Side-chain changes in an antibody Fv modelled against a tail assembly chaperone

The target is a tail assembly chaperone from Microbacteriaceae, with the sequence: MATRATKPAPAFTDADFDNWTEDDEDKAIAALAPDVKHIIVEKKFVGRFEDGVIVQLPLNITLDDLDALSESTENPVEQVKSMLRTIGGEDAVREFSAHNFTETLAMTTRFFDVFQRVAGAKLPES

The starting Fv, numbered sequentially along each chain, is: VH: EVQLVESGGGLVQPGGSLRLSCAASGYTYTLPFSNWVRQAPGKGLEWMGWINTHSGRTIYADSVKGRFTFSLDTSKSTAYLQMNSLRAEDTAVYYCARSFLYHYFAYWGQGTLVTVSS VL: DIQMTQSPSSLSASVGDRVTITCKASQNVLVFLAWYQQKPGKAPKALIYSASSLQSGVPYRFSGSGSGTDFTLTISSLQPEDFATYYCQQYYSRRLTFGQGTKVEIK

All structures and binding outcomes described here come from computational prediction rather than measurement.

The first mutant combines light F32→L + light S56→H, and the prediction is poorer binding. In the starting design, light F32 in CDR-L1 rests against target P76, V77 and T108, while light S56 in CDR-L2 only grazes target P124 and E125. The mutant cannot be placed on the target with confidence. Leucine may be too small to cover the patch that the ring occupies, although the two changes cannot be separated. The starting design remains the template, the best design so far and the basis of the next mutant.

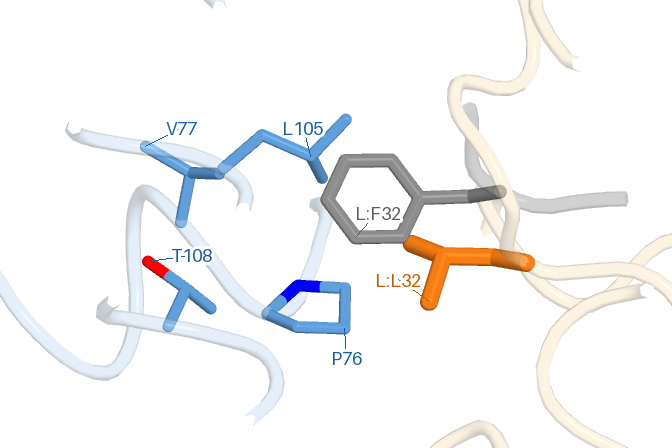
Light F32→L is shown with target P76, V77, L105 and T108, with the old side chain gray, the new one orange and target residues blue, as in all close-ups. Only one of the repeated predictions is pictured each time, with dashes for its possible hydrogen bonds; the description keeps to bonds found in a majority of the models.

With heavy R57→M + light Y92→F, the binder is predicted to hold the target more tightly than the template does. Heavy R57 in CDR-H2 lies against target E71 and forms a salt bridge with it; methionine keeps the packing without the charge. In CDR-L3, light Y92 touches target N75, and phenylalanine reaches target P76 as well. Heavy Y102 also gains a hydrogen bond to target Q79. Both changes remove polar groups, which may make these side chains easier to bury, but neither can be credited alone. Both are carried forward.

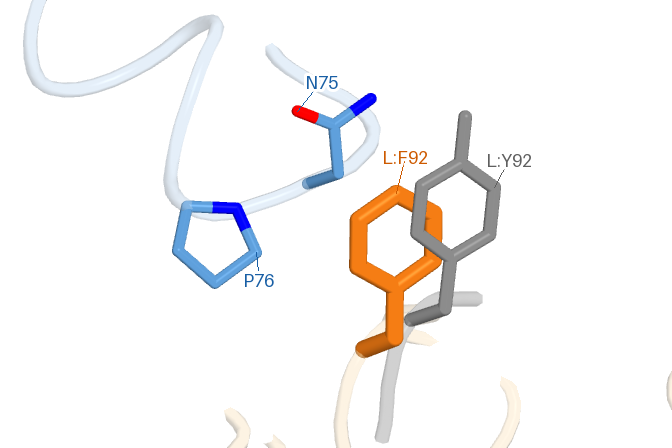
Light Y92→F is shown with target N75 and P76.

The heavy L101→H mutant shows poorer predicted binding. Heavy L101, in CDR-H3, sits against the helical target residues L66 and S70. Histidine retains only the contact with L66, the binder shifts on the target, and heavy T30 leaves target A119. A flat, polar ring probably fits this partly hydrophobic site less well than leucine does. The template is unchanged.

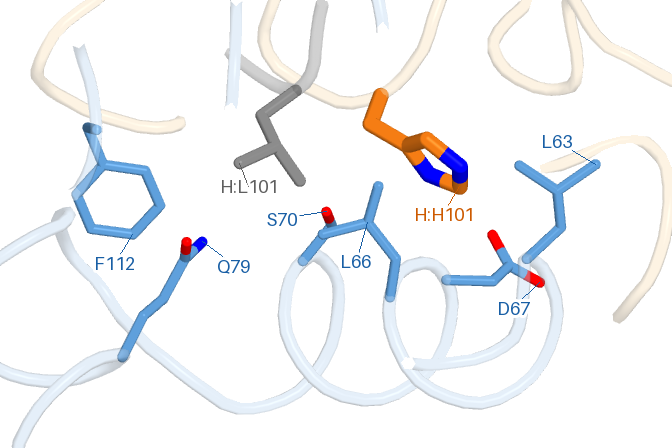
Heavy L101→H is shown with target L63, L66, D67, S70, Q79 and F112.

For the light S93→I mutant, the expected strength of binding shrinks. Serine and isoleucine alike merely brush target E74 from this CDR-L3 position, so the added hydrophobic bulk finds nothing to pack against. Heavy Y102 loses a hydrogen bond to target T73, which suggests an indirect disturbance at this target loop. Serine is retained.

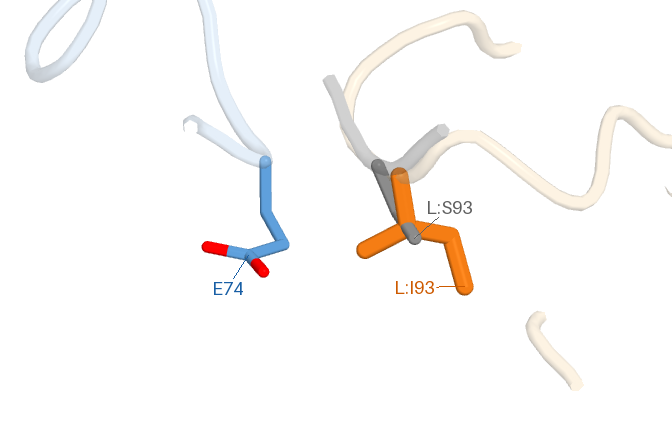
Light S93→I is shown with target E74.

Were the binder to take on heavy P32→F + light F32→W, the predicted result would be a large improvement in binding. In CDR-H1, heavy P32 hardly reaches target L66, whereas phenylalanine lies against target A119 and G120, small residues that leave room for a ring on the helix surface. Light F32 engages only target P76 in the current template, but tryptophan spreads across target N75, P76, V77, L105 and T108. Heavy L31 now meets target L63 and A119, and heavy F100 reaches target F112. In exchange, heavy T30 leaves target A119 and heavy Y102 gives up its hydrogen bonds to target T73. Broader nonpolar burial by both chains plausibly explains the gain, though the share of each change is unknown. This mutant becomes the template.

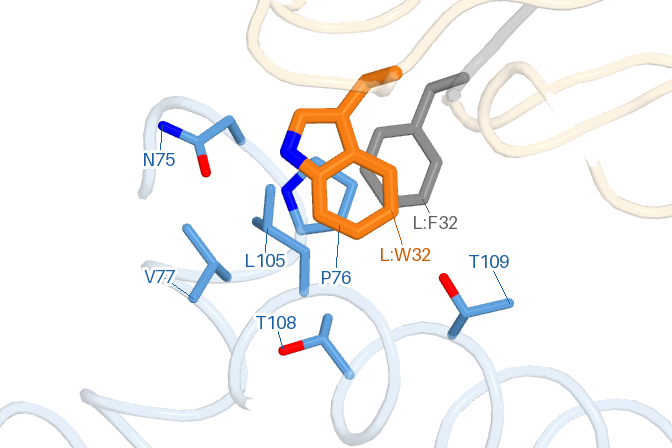
Light F32→W is shown with target N75, P76, V77, L105, T108 and T109.

Under heavy L101→Y + light L30→I, predicted affinity for the target goes down sharply. In the template, heavy L101 fits among target L66, S70 and F112, and light L30 in CDR-L1 lies on target F101 and L105. The mutant yields no reliable binding mode. Tyrosine may crowd a site that also disfavors histidine, but the altered branching at light 30 could contribute too. Neither change is kept.

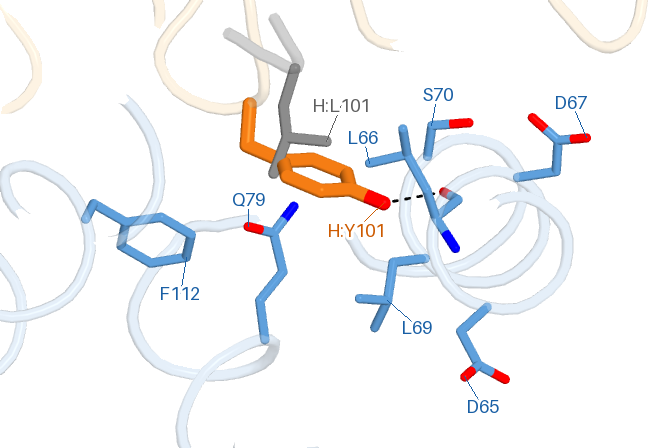
Heavy L101→Y is shown with target D65, L66, D67, L69, S70, Q79 and F112.

The verdict on heavy G26→D + heavy Y104→F is much poorer predicted binding. Heavy 26, in CDR-H1, has no lasting contact with the target as either residue. Heavy Y104 in CDR-H3 forms a hydrogen bond to target Q116, and phenylalanine, lacking the hydroxyl, makes no stable contact. CDR-H1 also rearranges: heavy F32 moves from target A119 and G120 to L66, heavy L31 leaves target L63, and heavy T30 returns to target A119. The missing hydrogen bond, a loop strained by the loss of glycine, or both could be responsible. The template stands.

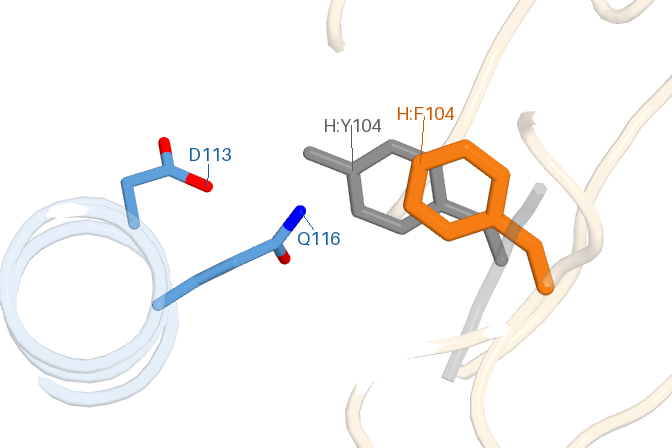
Heavy Y104→F is shown with target D113 and Q116.

With light R94→Y, the model suggests a tighter binder than the template. The arginine, in CDR-L3, donates a hydrogen bond to the backbone of target E71. Tyrosine instead lies against target T73, and heavy Y102 comes to rest on that threonine too. Enclosing this loop residue from both chains appears to be worth more than a hydrogen bond from a long, flexible side chain. The change joins the template.

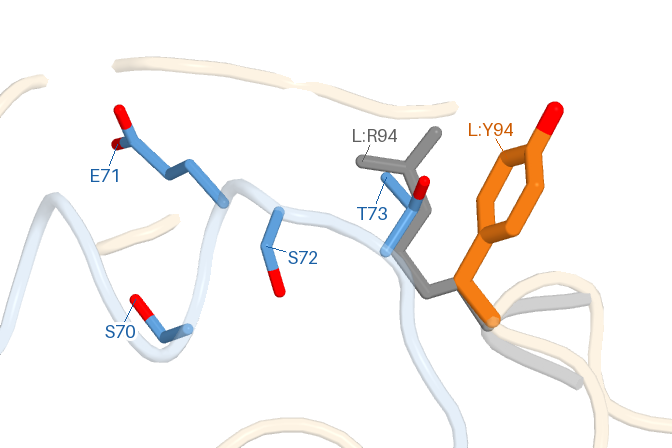
Light R94→Y is shown with target S70, E71, S72 and T73.

The heavy M57→R mutant, which restores the starting residue, shows weaker modelled binding. Like methionine, arginine packs against target E71, and it adds a hydrogen bond to the backbone of target S70, but the original salt bridge does not return. Heavy N52 and S55 both lose their hydrogen bonds to target E71, and heavy Y102 replaces heavy L101 against target S70. Methionine may be preferred because it leaves the glutamate available to its polar neighbors in CDR-H2. It stays in the template.

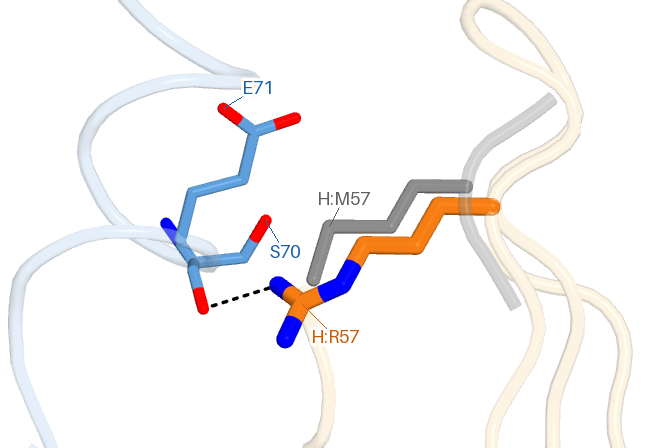
Heavy M57→R is shown with target S70 and E71.

For heavy Y102→L, the computed strength of binding falls steeply. This CDR-H3 tyrosine lies along target T73 and E74 and forms a hydrogen bond to the backbone of E74. Leucine settles on target P76 and F112 instead. Heavy H103 loses its contact with target P76 and its hydrogen bond to Q79, and heavy F100 leaves target F112, although heavy L101 gains target F115. The tyrosine seems to tether CDR-H3 to the target loop in a way that a shorter, nonpolar side chain cannot, and it is retained.

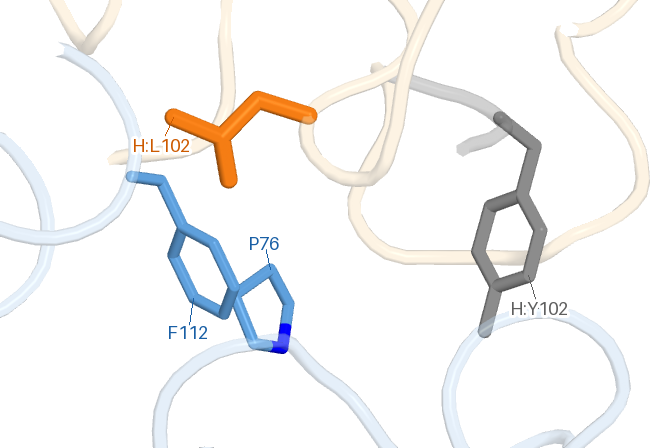
Heavy Y102→L is shown with target P76 and F112, with the old binder laid onto the new pose.

Were heavy F100→M introduced, a large loss of binding would be expected. The phenylalanine, also in CDR-H3, spans target L66, F112, F115, Q116 and A119. Methionine keeps F115, Q116 and A119 but misses L66 and F112. Heavy Y102 abandons target T73 and E74 for F112, heavy L101 picks up target L69, and heavy L31 leaves target L63. A broad, rigid ring probably bridges these helical surfaces and positions its neighbors better than a flexible chain does. The change is discarded.

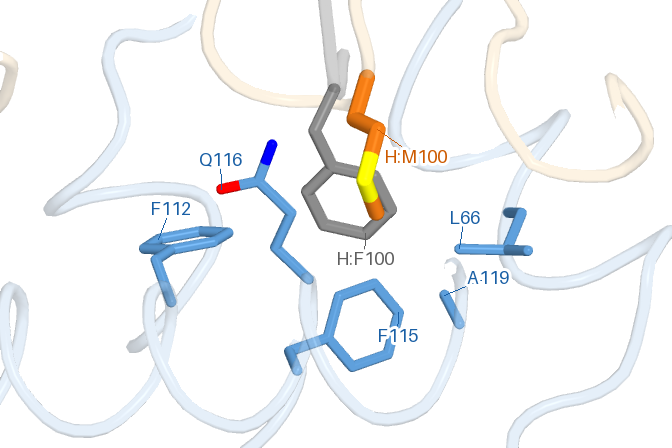
Heavy F100→M is shown with target L66, F112, F115, Q116 and A119.

Under heavy F33→D, predicted affinity holds roughly steady. The CDR-H1 phenylalanine rests on target S70, which aspartate scarcely reaches. Other residues appear to compensate: heavy W50 moves against that serine, heavy N52 forms a hydrogen bond to it, and heavy L101 gains target L69. With no clear advantage to the change, the template keeps phenylalanine.

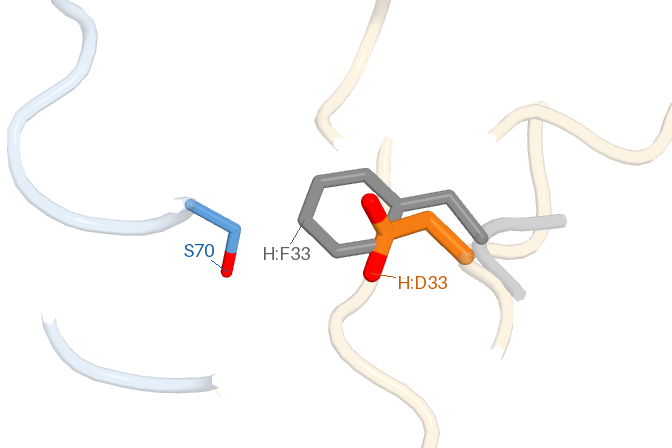
Heavy F33→D is shown with target S70.

For light Y94→F, the bottom line is far poorer predicted binding. Both rings lie against target T73, and the tyrosine hydroxyl has no evident hydrogen bond to the target, so the local contacts do not explain the loss. The differences appear in CDR-H3, where heavy Y102 exchanges target T73 and the E74 backbone for P76, heavy F100 leaves target F112, and heavy L101 gains target L69 and F115. The hydroxyl may help indirectly to hold that loop in place. Tyrosine remains.

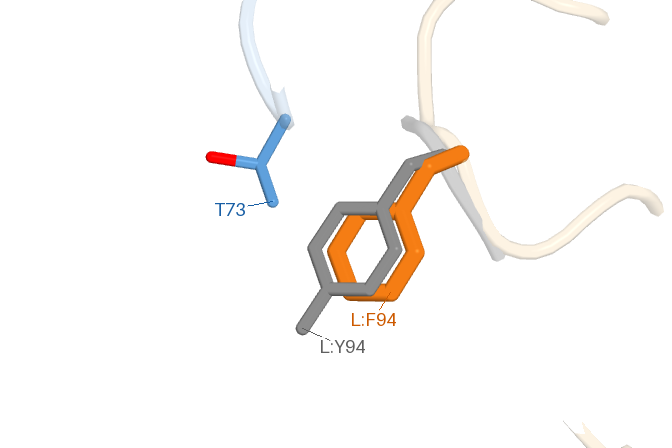
Light Y94→F is shown with target T73.

With light L30→K, the binder is predicted to be much looser than the template. Leucine lies against target L105, whereas lysine loses that contact and only skims target N75. The nearby light W32 also loses its packing against target N75. A charged side chain is presumably a poor partner for the hydrophobic surface of L105, and the change is not adopted.

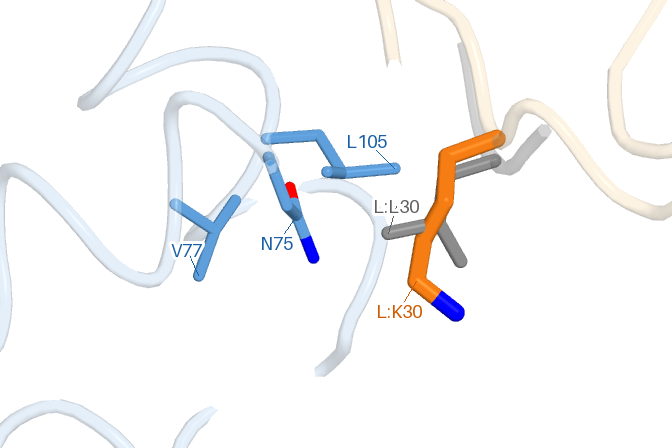
Light L30→K is shown with target N75, V77 and L105.

The best design overall thus carries heavy P32→F + heavy R57→M + light F32→W + light Y92→F + light R94→Y. Its interface is modelled with confidence, and it is predicted to bind far better than the starting Fv.

Its sequence is: VH: EVQLVESGGGLVQPGGSLRLSCAASGYTYTLFFSNWVRQAPGKGLEWMGWINTHSGMTIYADSVKGRFTFSLDTSKSTAYLQMNSLRAEDTAVYYCARSFLYHYFAYWGQGTLVTVSS VL: DIQMTQSPSSLSASVGDRVTITCKASQNVLVWLAWYQQKPGKAPKALIYSASSLQSGVPYRFSGSGSGTDFTLTISSLQPEDFATYYCQQYFSYRLTFGQGTKVEIK

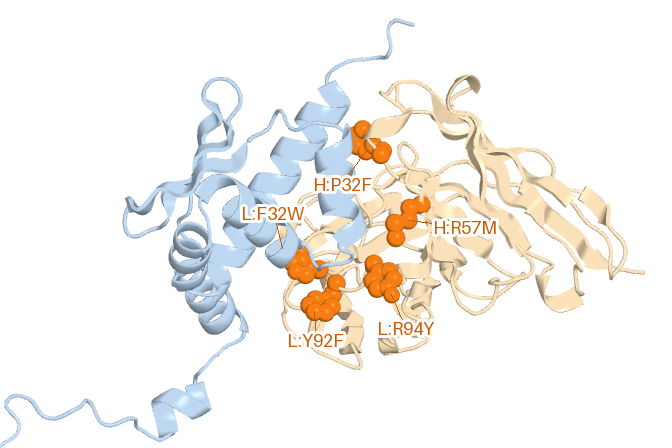
The whole final complex is shown with the target pale blue, the binder pale orange and the side chains that differ from the start as orange spheres.

Against this target, the predictions favor hydrophobic coverage of the helices together with a well-anchored grip on the T73–N75 loop. The surface formed by target L66, F112 and F115 is best served by phenylalanine at heavy 100 and leucine at heavy 101. Light 30 prefers a nonpolar residue facing target L105. Large aromatics at heavy 32, over target A119 and G120, and at light 32, over target P76 and V77, are favored as a pair. The target loop calls for tyrosine at both heavy 102 and light 94, while methionine at heavy 57 suits target E71 alongside the hydrogen bonds from heavy N52 and S55. Heavy Y104, which bonds to target Q116, is best kept, although it was never varied alone, and heavy 33 tolerates even aspartate. The predictions argue against smaller side chains at heavy 100 and 102, polar rings at heavy 101, phenylalanine at light 94, isoleucine at light 93, and positive charge at light 30 or heavy 57, even where an acidic target residue lies close by.